# Shaping a minibinder against a phage DksA-type protein

F75 of the target sits on a helix, an aromatic ring among acidic neighbours such as E71, E76 and E80. A second helix brings K17, I20 and A21 to the site, followed by I24 in a loop and a short strand around T27. The target is a DksA C4-type domain-containing protein from an unclassified Caudoviricetes phage, and the sequence shown may be one domain of it.

Target sequence: MKAKEAAATGKPNSVTKELIASRIVETQYKVTEVFGKRFMHCYIMMDNGFVQVGKPSVCVDDDNFNQEDGELISFENAVEELWKLEAYRMMSDNHSEPYAPTTLINDENSEAQGLTKALVKCCKCGSDNLRSEEDLARMAMVTGCLDCGALQE

The starting binder is a helical protein of 75 residues: SEAMREYGTMQASIAFALYDAKKKGLDLEAFRRLREKAIAARNNLARLRAYRRELKRLLERNGMSYLYDAFFPGQ

Predicted structure:
């Protein structure tokens, strides 16, 4: 699996261009014509068999169609979806329990239970560096990651 | 075939290189020319491998060696 080397060389639990590139196997491009306009579609085969497609590239004026630019834009659109998918997958892999509400503060009972709940690590980046604070605007305790800034809801 | 696999891998690596180069504001022309060479040679494994070596050098010059490692591990 290509991705492990890229993850080992970057910050733990972060999505990088190295990770994204390591998951891509092949690309294919298809042009469709609808209503007299050419749409460039980019299909990316991933190493787990998933096929990603993004928004097609299309010009307002079809006379401006350019294959090289269309391929670049359609590939870029597909890769932007991969960033979202890899981030969600990484957060899912790091979170083994259902999301717990952040309005409850840690107390002695949670520590006494040898807590293995989701709030042990940041749900976005996997950091142990979490801080709970009172948020008077929300009238609740909120937990935030001091490393990436993500709120733990 | 072996040539088809080599071609497909090269096409994907060049697509990612163009994507990364555009984000960095780098010149795209050398990658586009190499893509065209690979298209023309898509059925010729020996030529594809020669162009892969050219791709390796181009990636290195542009700070993109990670793409070669990702798409052509151990090669």
């Amino acid at each position: 699996m290509k991705a492990k080397e890229a993850a080992a060389t970057g910050k733990p639990n972060s999505v990088t261009k190295e990770l994204i590139a390591s998951r891509i196997v092949e690309t294919q491009y298809k042009v469709t014509e609808v209503f007299g306009k050419r749409f460039m579609h980019c299909y990316i085969m991933m190493d787990n068999g998933f096929v990603q497609v993004g928004k097609p590239s299309v010009c307002v004026d079809d006379d401006n169609f350019n294959q090289e630019d269309g391929e670049l834009i359609s590939f870029e659109n597909a890769v932007e979806e991969l960033w979202k998918l890899e981030a969600y997958r990484m957060m899912s892999d790091n979170h083994s329990e259902p999301y717990a509400p952040t309005t409850l503060i840690n107390d002695e009972n949670s520590e006494a239970q040898g807590l293995t709940k989701a709030l042990v690590k940041c749900c976005k980046c996997g950091s142990d560096n979490l801080r709970s604070e009172e948020d008077l605007a929300r009238m609740a305790m909120v937990t935030g990651c001091l490393d990436c800034g993500a709120l733990q809801e | 075939s072996e040539a088809m696999r080599e071609y497909g891998t090269m096409q994907a690596s060049i697509a990612f290189a163009l994507y990364d180069a555009k984000k960095k504001g780098l010149d795209l022309e050398a990658f586009r020319r190499l893509r065209e060479k690979a298209i023309a040679a898509r059925n010729n494994l020996a030529r594809l491998r020669a162009y892969r070596r050219e791709l390796k050098r181009l990636l290195e010059r542009n700070g993109m060696s990670y793409l070669y490692d990702a798409f052509f591990p151990g090669q």

All structures and binding effects here are computed, not measured. Each round alters the incumbent, the best design so far, and is compared with it. Changes always name binder residues.

## The acidic patch and the rim near A21

What happens when R32Y and E36F replace two charges on binder helix 2 with rings? R32 rests against target E68 and forms a salt bridge with D69, while binder E36 lies near the like-charged E68.

Predicted binding is much weaker, and the variant has no reliable placement on the target. Rings probably suit this acidic patch poorly, though neither change can be blamed alone.

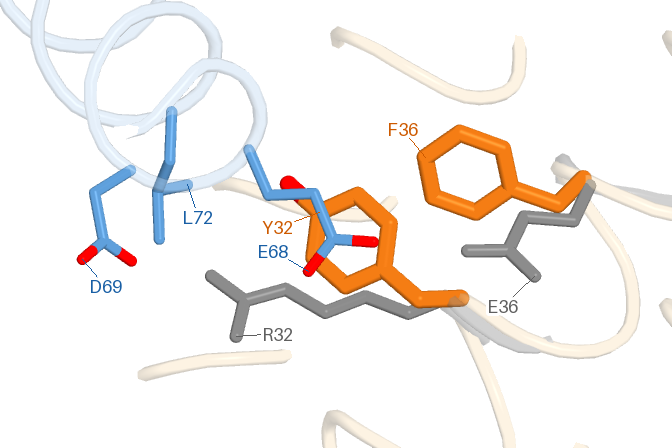
R32Y and E36F are overlaid on the earlier pose near target E68, D69 and L72, with old side chains gray, new ones orange and target residues blue. In every panel, a dashed line is a polar contact in that particular model; the text goes by what most predictions agree on, which may be fewer bonds.

How does the binder respond to Q11A with A70Y? At this stage Q11, on helix 1, only grazes target T27 and Y29. A70, on helix 4, sits against target A21.

The pair is predicted to be very harmful, leaving the binding mode uncertain. Tyrosine may be too large for a spot where two alanines meet, but losing the glutamine could also contribute.

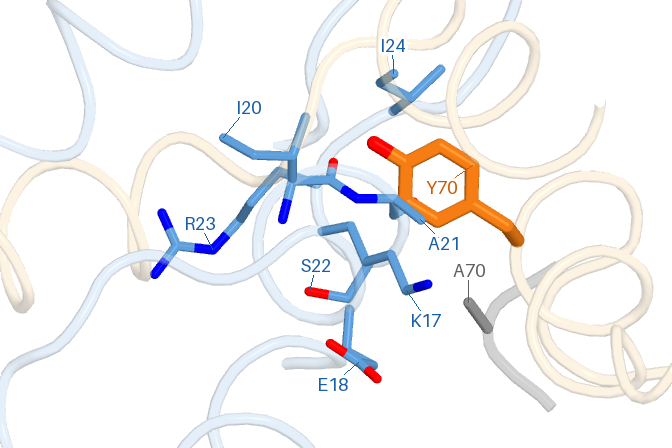
A70Y is overlaid on the earlier pose beside target residues including I20, A21 and I24.

What about K22E together with F71L? K22, on binder helix 1, lies against target L72 and pairs with E76. F71, on helix 4, covers target I24.

Predicted affinity falls steeply, and no dependable pose emerges. Glutamate would face a like charge at target E76, and leucine would offer I24 less surface. Either could explain the loss.

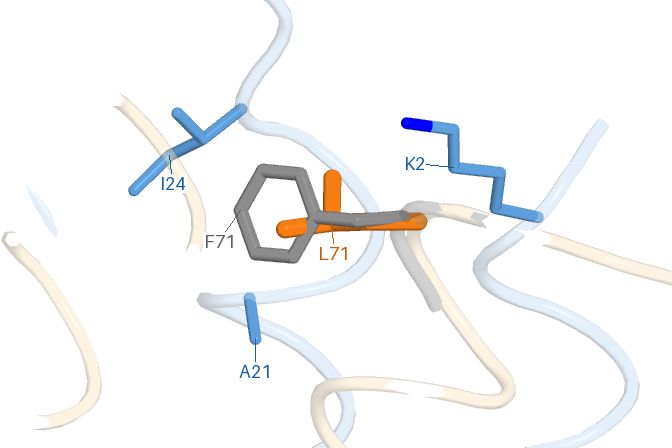
F71L is overlaid on the earlier pose near target K2, A21 and I24.

## The periphery and target K17

Do M4R and E29S matter? Binder M4, on helix 1, and E29, on helix 2, make no lasting contact with the target.

The variant outperforms in silico and becomes the incumbent. Neither new residue holds a contact, so the interface does not explain the gain. A more positive binder may suit this acidic site.

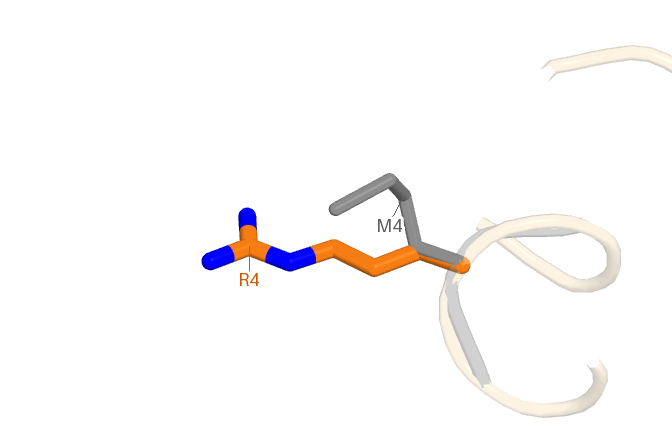
M4R is shown with no target residue near enough to draw.

What does D20A do on its own? D20, on binder helix 1, lies against target K17 and forms a salt bridge with it.

Predicted binding is weaker. Alanine no longer reaches the lysine, and binder K24 also ceases to lie near it. Since the change comes alone, the lost charge pair is the likely cause.

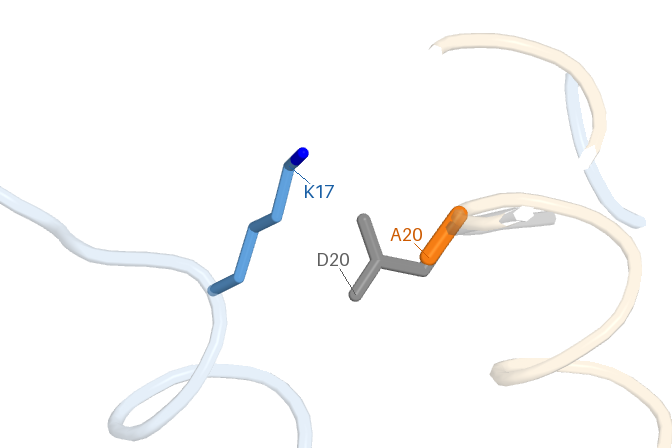
D20A is shown beside target K17.

How do K24R and R35H fare together? K24, on binder helix 1, is close to the like-charged target K17. R35, on helix 2, forms a salt bridge with target E71.

Predicted affinity rises, and both changes are carried forward. R24 remains near K17, H35 only brushes E71, and binder Y66 gains contact with target A21. That added packing may help, but the contacts give no clear explanation for a gain that costs a salt bridge.

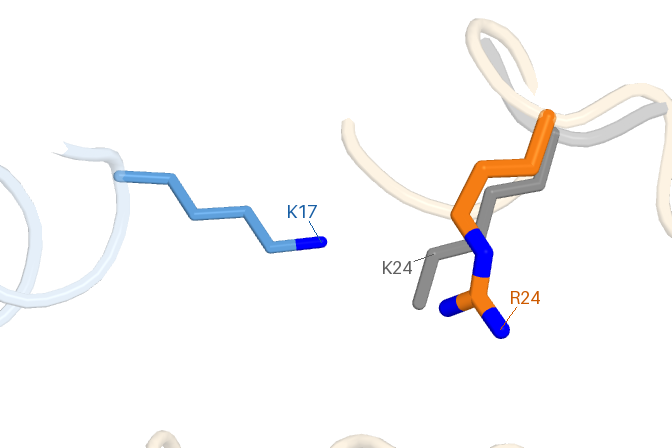
K24R is shown beside target K17.

## Along the helix that carries F75

What follows from Y19H with N44D? Y19, on binder helix 1, lies across target F75, E76 and V79 and hydrogen-bonds to E80 and W83. N44 is in a loop with no regular target contact.

The variant underperforms badly in silico. Histidine keeps F75 and E76 but loses V79 and the hydrogen bonds, and a salt bridge from binder K23 to target E80 disappears. The shorter ring probably cannot span this surface, although D44, which stays out of contact, is not tested separately.

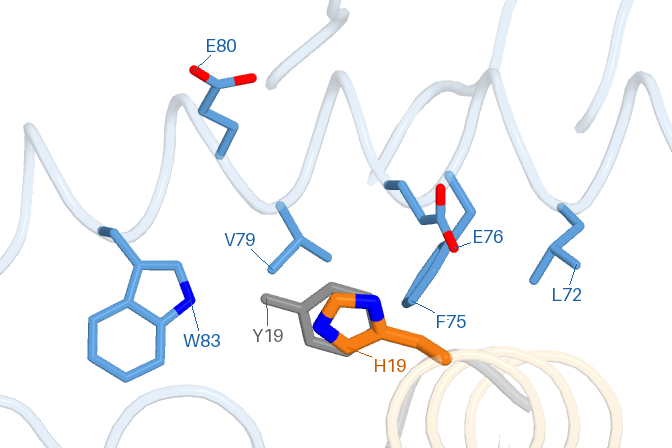
Y19H is shown against target F75, E76, V79, E80 and W83.

Does R47K make a difference? R47, on binder helix 3, has no persistent contact with the target.

The change is predicted to be harmless but brings no gain, so the incumbent stays. Lysine keeps the charge and also makes no contact. Binder Y19 and K23 both lose their links to target E80, which suggests those links contribute little.

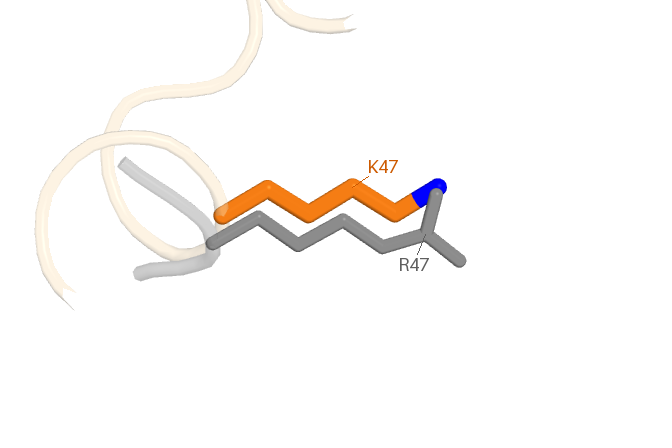
R47K is shown with no target residue within drawing range.

What if Y19G removes a side chain altogether? In the incumbent, this tyrosine covers target F75, E76 and V79 and reaches E80 and W83 through hydrogen bonds.

Predicted affinity falls sharply, and the binder cannot be placed with confidence. This single change shows how much the model depends on Y19. Glycine gives up the side-chain packing and may also loosen helix 1.

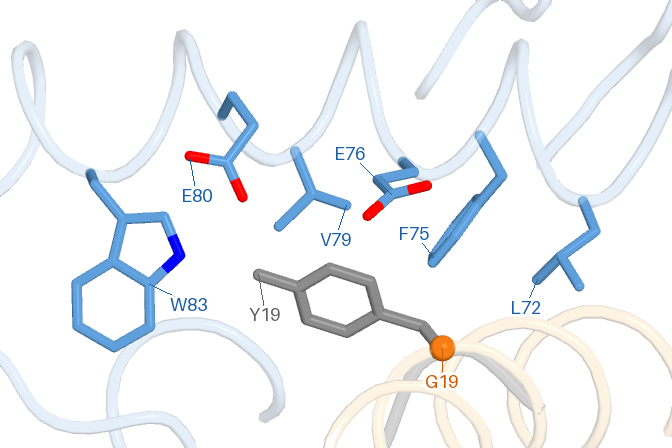
Y19G is overlaid on the earlier pose facing target F75, E76, V79, E80 and W83.

What comes of reversing a charge with E36R? E36, on binder helix 2, still sits near target E68, one acid beside another.

Predicted binding is stronger, and the variant becomes the incumbent. R36 forms a salt bridge with E68, taking over a pairing that binder R32 holds in the previous incumbent. Turning repulsion into attraction is the likely reason for the gain.

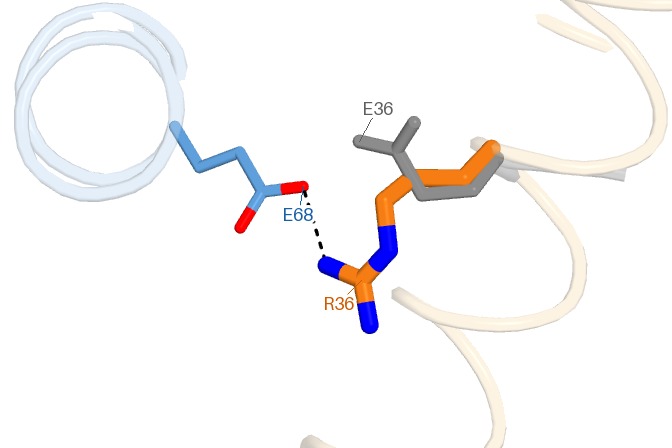
E36R is shown beside target E68.

## Between the two target helices

How do F16V and Y19H behave as a pair? F16, on binder helix 1, nestles among target K17, I20, A21, I24 and F75. Y19 lies on F75, E76 and V79, and its hydrogen bond now goes to W83 alone.

Together they are predicted to be very harmful, with no trustworthy pose. Shrinking both side chains probably leaves the hydrophobic surface poorly covered. Y19H also appears in an earlier large loss, so the share due to valine is unknown.

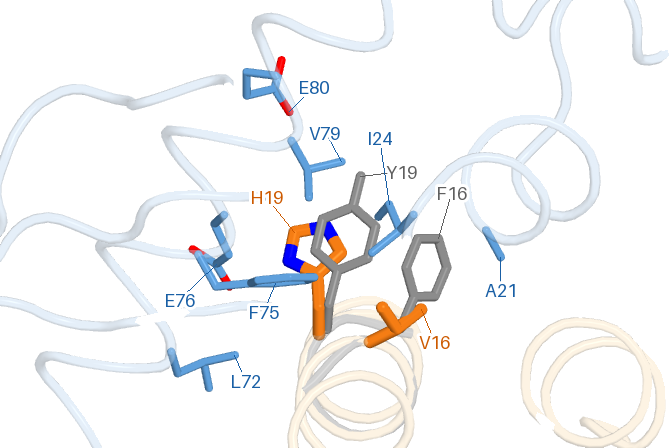
F16V and Y19H are overlaid on the earlier pose near target A21, I24, F75 and V79.

What is the effect of F16W with L28F? Binder F16 occupies the space between target I20, I24 and F75, while L28, on helix 2, only skims target L72.

Predicted affinity falls. Tryptophan keeps the old contacts and adds V79, F28 still only skims L72, and binder A70 loses target A21. The larger ring may nudge helix 4 away, though the two changes cannot be separated.

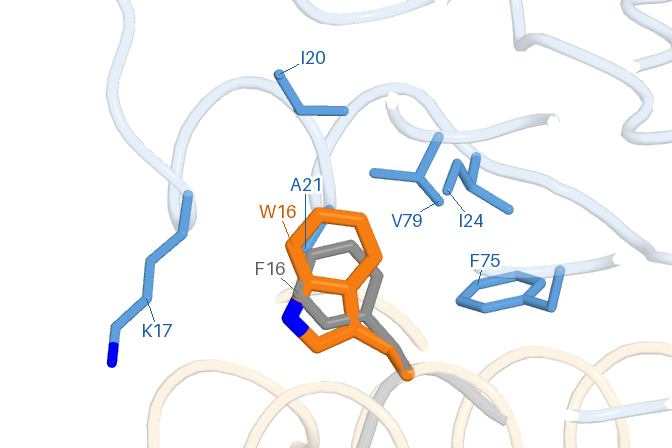
F16W is shown among target K17, I20, A21, I24, F75 and V79.

Where do F16K and M64L lead? Binder F16 touches mostly nonpolar target side chains, along with K17. M64, on helix 4, makes no sustained target contact.

Predicted binding is far weaker, and the model settles on no convincing arrangement. Burying a positive charge in a greasy pocket beside target K17 is the likelier cause, but M64L could disturb the binder's own packing.

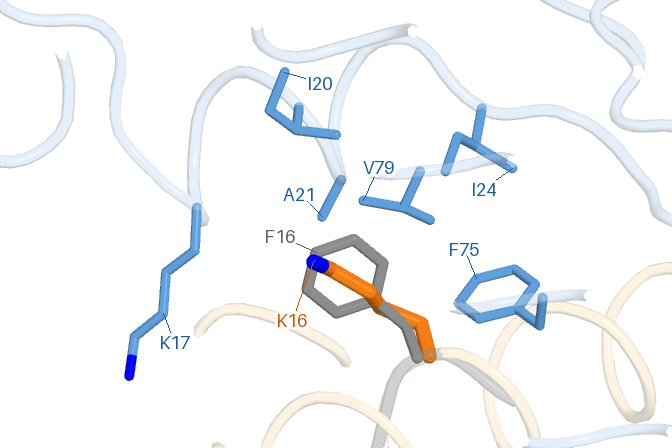
F16K is overlaid on the earlier pose among target K17, I20, A21, I24, F75 and V79.

What do Y19V and Y66R do to the complex? Binder Y19 spans target F75 to W83, and Y66, on helix 4, lies on target K17, E18 and A21.

The variant underperforms by a wide margin in silico, and the binder shifts. V19 touches only target E76, while R66 keeps E18 and hydrogen-bonds to the backbone of A8 and T9. Binder Q11 and A12 lose target T27 and E26, as binder R4 finds E26 and Q28 and binder Y7 finds E71. These new, largely polar contacts apparently cannot replace the lost aromatic packing.

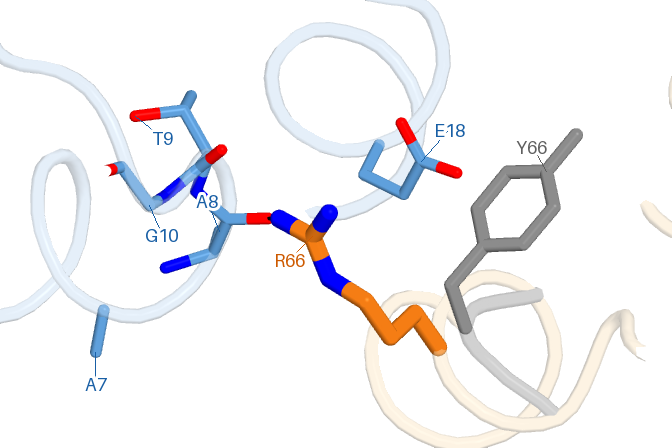
Y66R is shown near target A8, T9 and E18, with the old binder overlaid on the new pose.

And if Y66R comes with F16Y? Binder Y66 covers target K17, E18 and A21, next to the pocket where F16 meets I20, I24 and F75.

This pair is predicted to be harmful. Y16 keeps the pocket contacts and hydrogen-bonds to the backbone of target K17, but R66 retains only E18. Binder R32, A70 and F71 gain contacts, while Q11 loses its bonds to target T27. Reduced packing at position 66 or a poorly accommodated hydroxyl at 16 could be responsible.

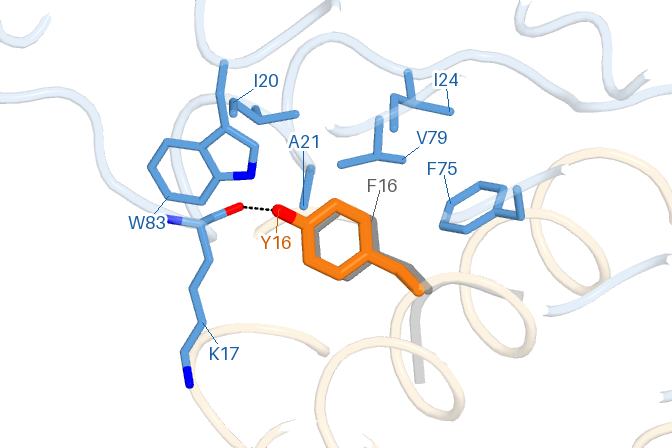
F16Y is shown among target K17, I20, A21, I24, F75, V79 and W83.

What does Y66F reveal about the hydroxyl? The tyrosine at binder position 66 rests on target K17, E18 and A21.

Predicted affinity is essentially unchanged, and the incumbent keeps its tyrosine. Phenylalanine makes the same contacts, although binder A70 slips off target A21. The ring seems to do the work here.

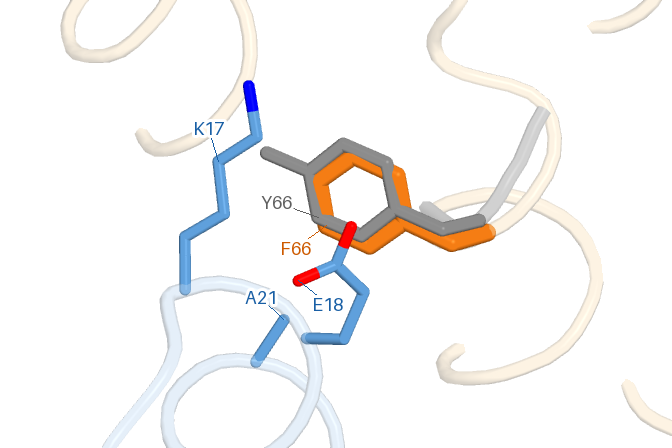
Y66F is shown against target K17, E18 and A21.

## The strand at T27 and the surface beside F75

How does Q11I play out at the target's strand? In the incumbent, binder Q11 hydrogen-bonds to both the backbone and the side chain of target T27.

Predicted binding is weaker. Isoleucine only grazes T27, and a regained salt bridge from binder R32 to target E68 does not compensate. The strand probably needs a polar partner that a hydrocarbon side chain cannot supply.

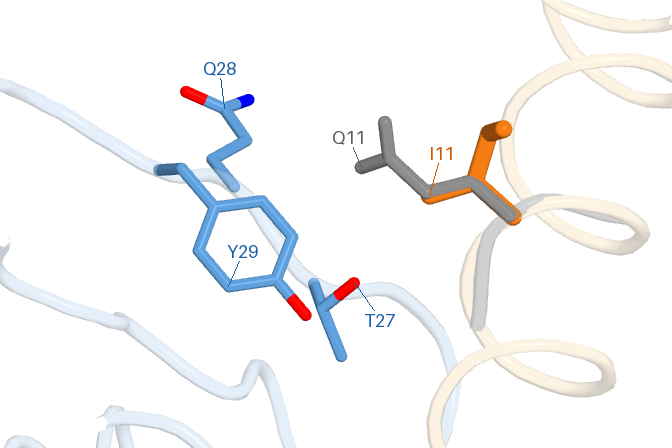
Q11I is shown beside target T27, Q28 and Y29.

What results from A15L with F16Y? On binder helix 1, A15 sits against target F75, and F16 lies among K17, I20, A21, I24 and F75.

The variant underperforms in silico. L15 extends to target Y29, E71 and L72, and Y16 again bonds to the K17 backbone. Binder Y7 and G8 gain hydrogen bonds to target E71 and T27, respectively, but Q11 loses T27 and A12 loses E26. Leucine may pry the helix out of position, though the Q11 bonds also vanish in the other F16Y variant.

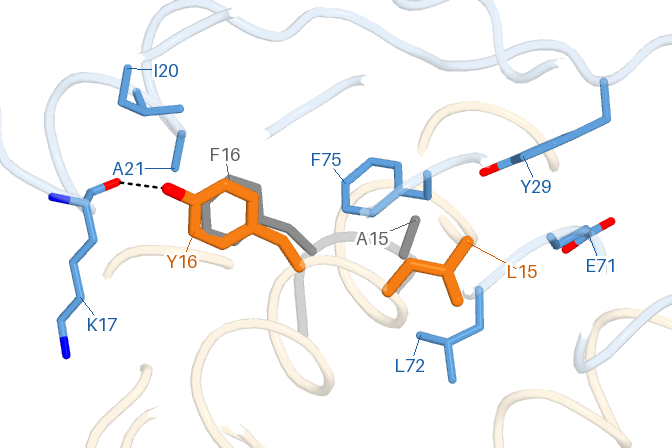
A15L and F16Y are shown near target K17, I20, A21, Y29, E71, L72 and F75.

What happens with Y19L and R32A? Binder Y19 covers target F75, E76 and V79 and bonds to W83. R32 lies on target E68, hydrogen-bonds to its backbone and pairs with D69.

Predicted affinity falls. Leucine keeps the packing but not the W83 bond, and A32 loses touch with the target. Binder K22 and Q11 also give up some contacts. The retained packing may explain why the loss is milder than with histidine, valine or glycine at 19, but the cost cannot be divided between the two changes.

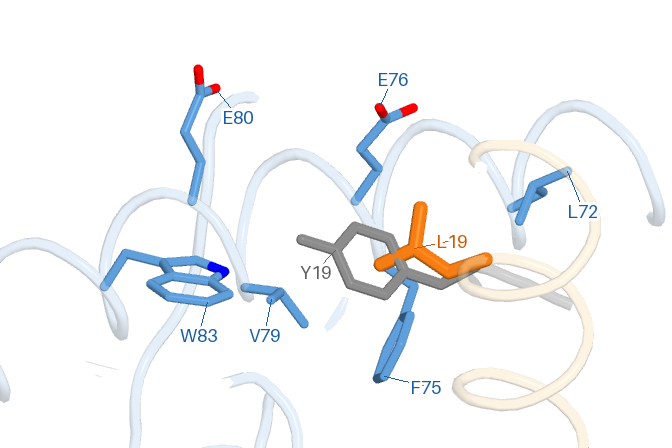
Y19L is shown against target L72, F75, E76, V79, E80 and W83.

## What the target wants from a binder

The best design overall carries M4R, K24R, E29S, R35H and E36R. Its modelled interface is confident, and its predicted binding is much stronger than that of the starting binder.

Final sequence: SEARREYGTMQASIAFALYDAKKRGLDLSAFRRLHRKAIAARNNLARLRAYRRELKRLLERNGMSYLYDAFFPGQ

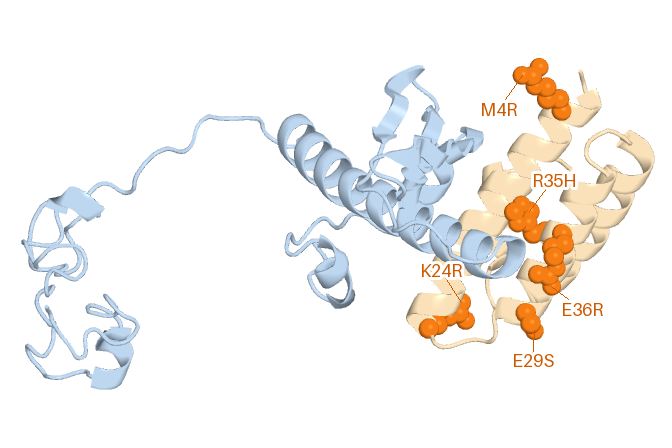
The final complex is shown with the target pale blue, the binder pale orange and the side chains that differ from the start as orange spheres.

The predictions favor two aromatic anchors on binder helix 1: phenylalanine at 16, among target I20, I24 and F75, and tyrosine at 19, reaching from target F75 to W83. Every variant that replaces either one does worse, although F16 is never changed alone. On helix 4, tyrosine or phenylalanine at 66 covers target K17, E18 and A21. Alanines at 15 and 70 and phenylalanine at 71 are also worth keeping, on evidence from paired changes only.

Around this centre, the predictions favor matched polar partners: binder Q11 for target T27, D20 for K17 and R36 for E68. Binder K22 and R32, which face target E76 and D69, fit the same pattern with less direct support. They argue against shrinking the anchors, burying a charge at 16, crowding the alanine positions or pointing acids at the target's acidic helix. A design can gain contacts and still bind more weakly in the model, so check what each change displaces as well as what it adds.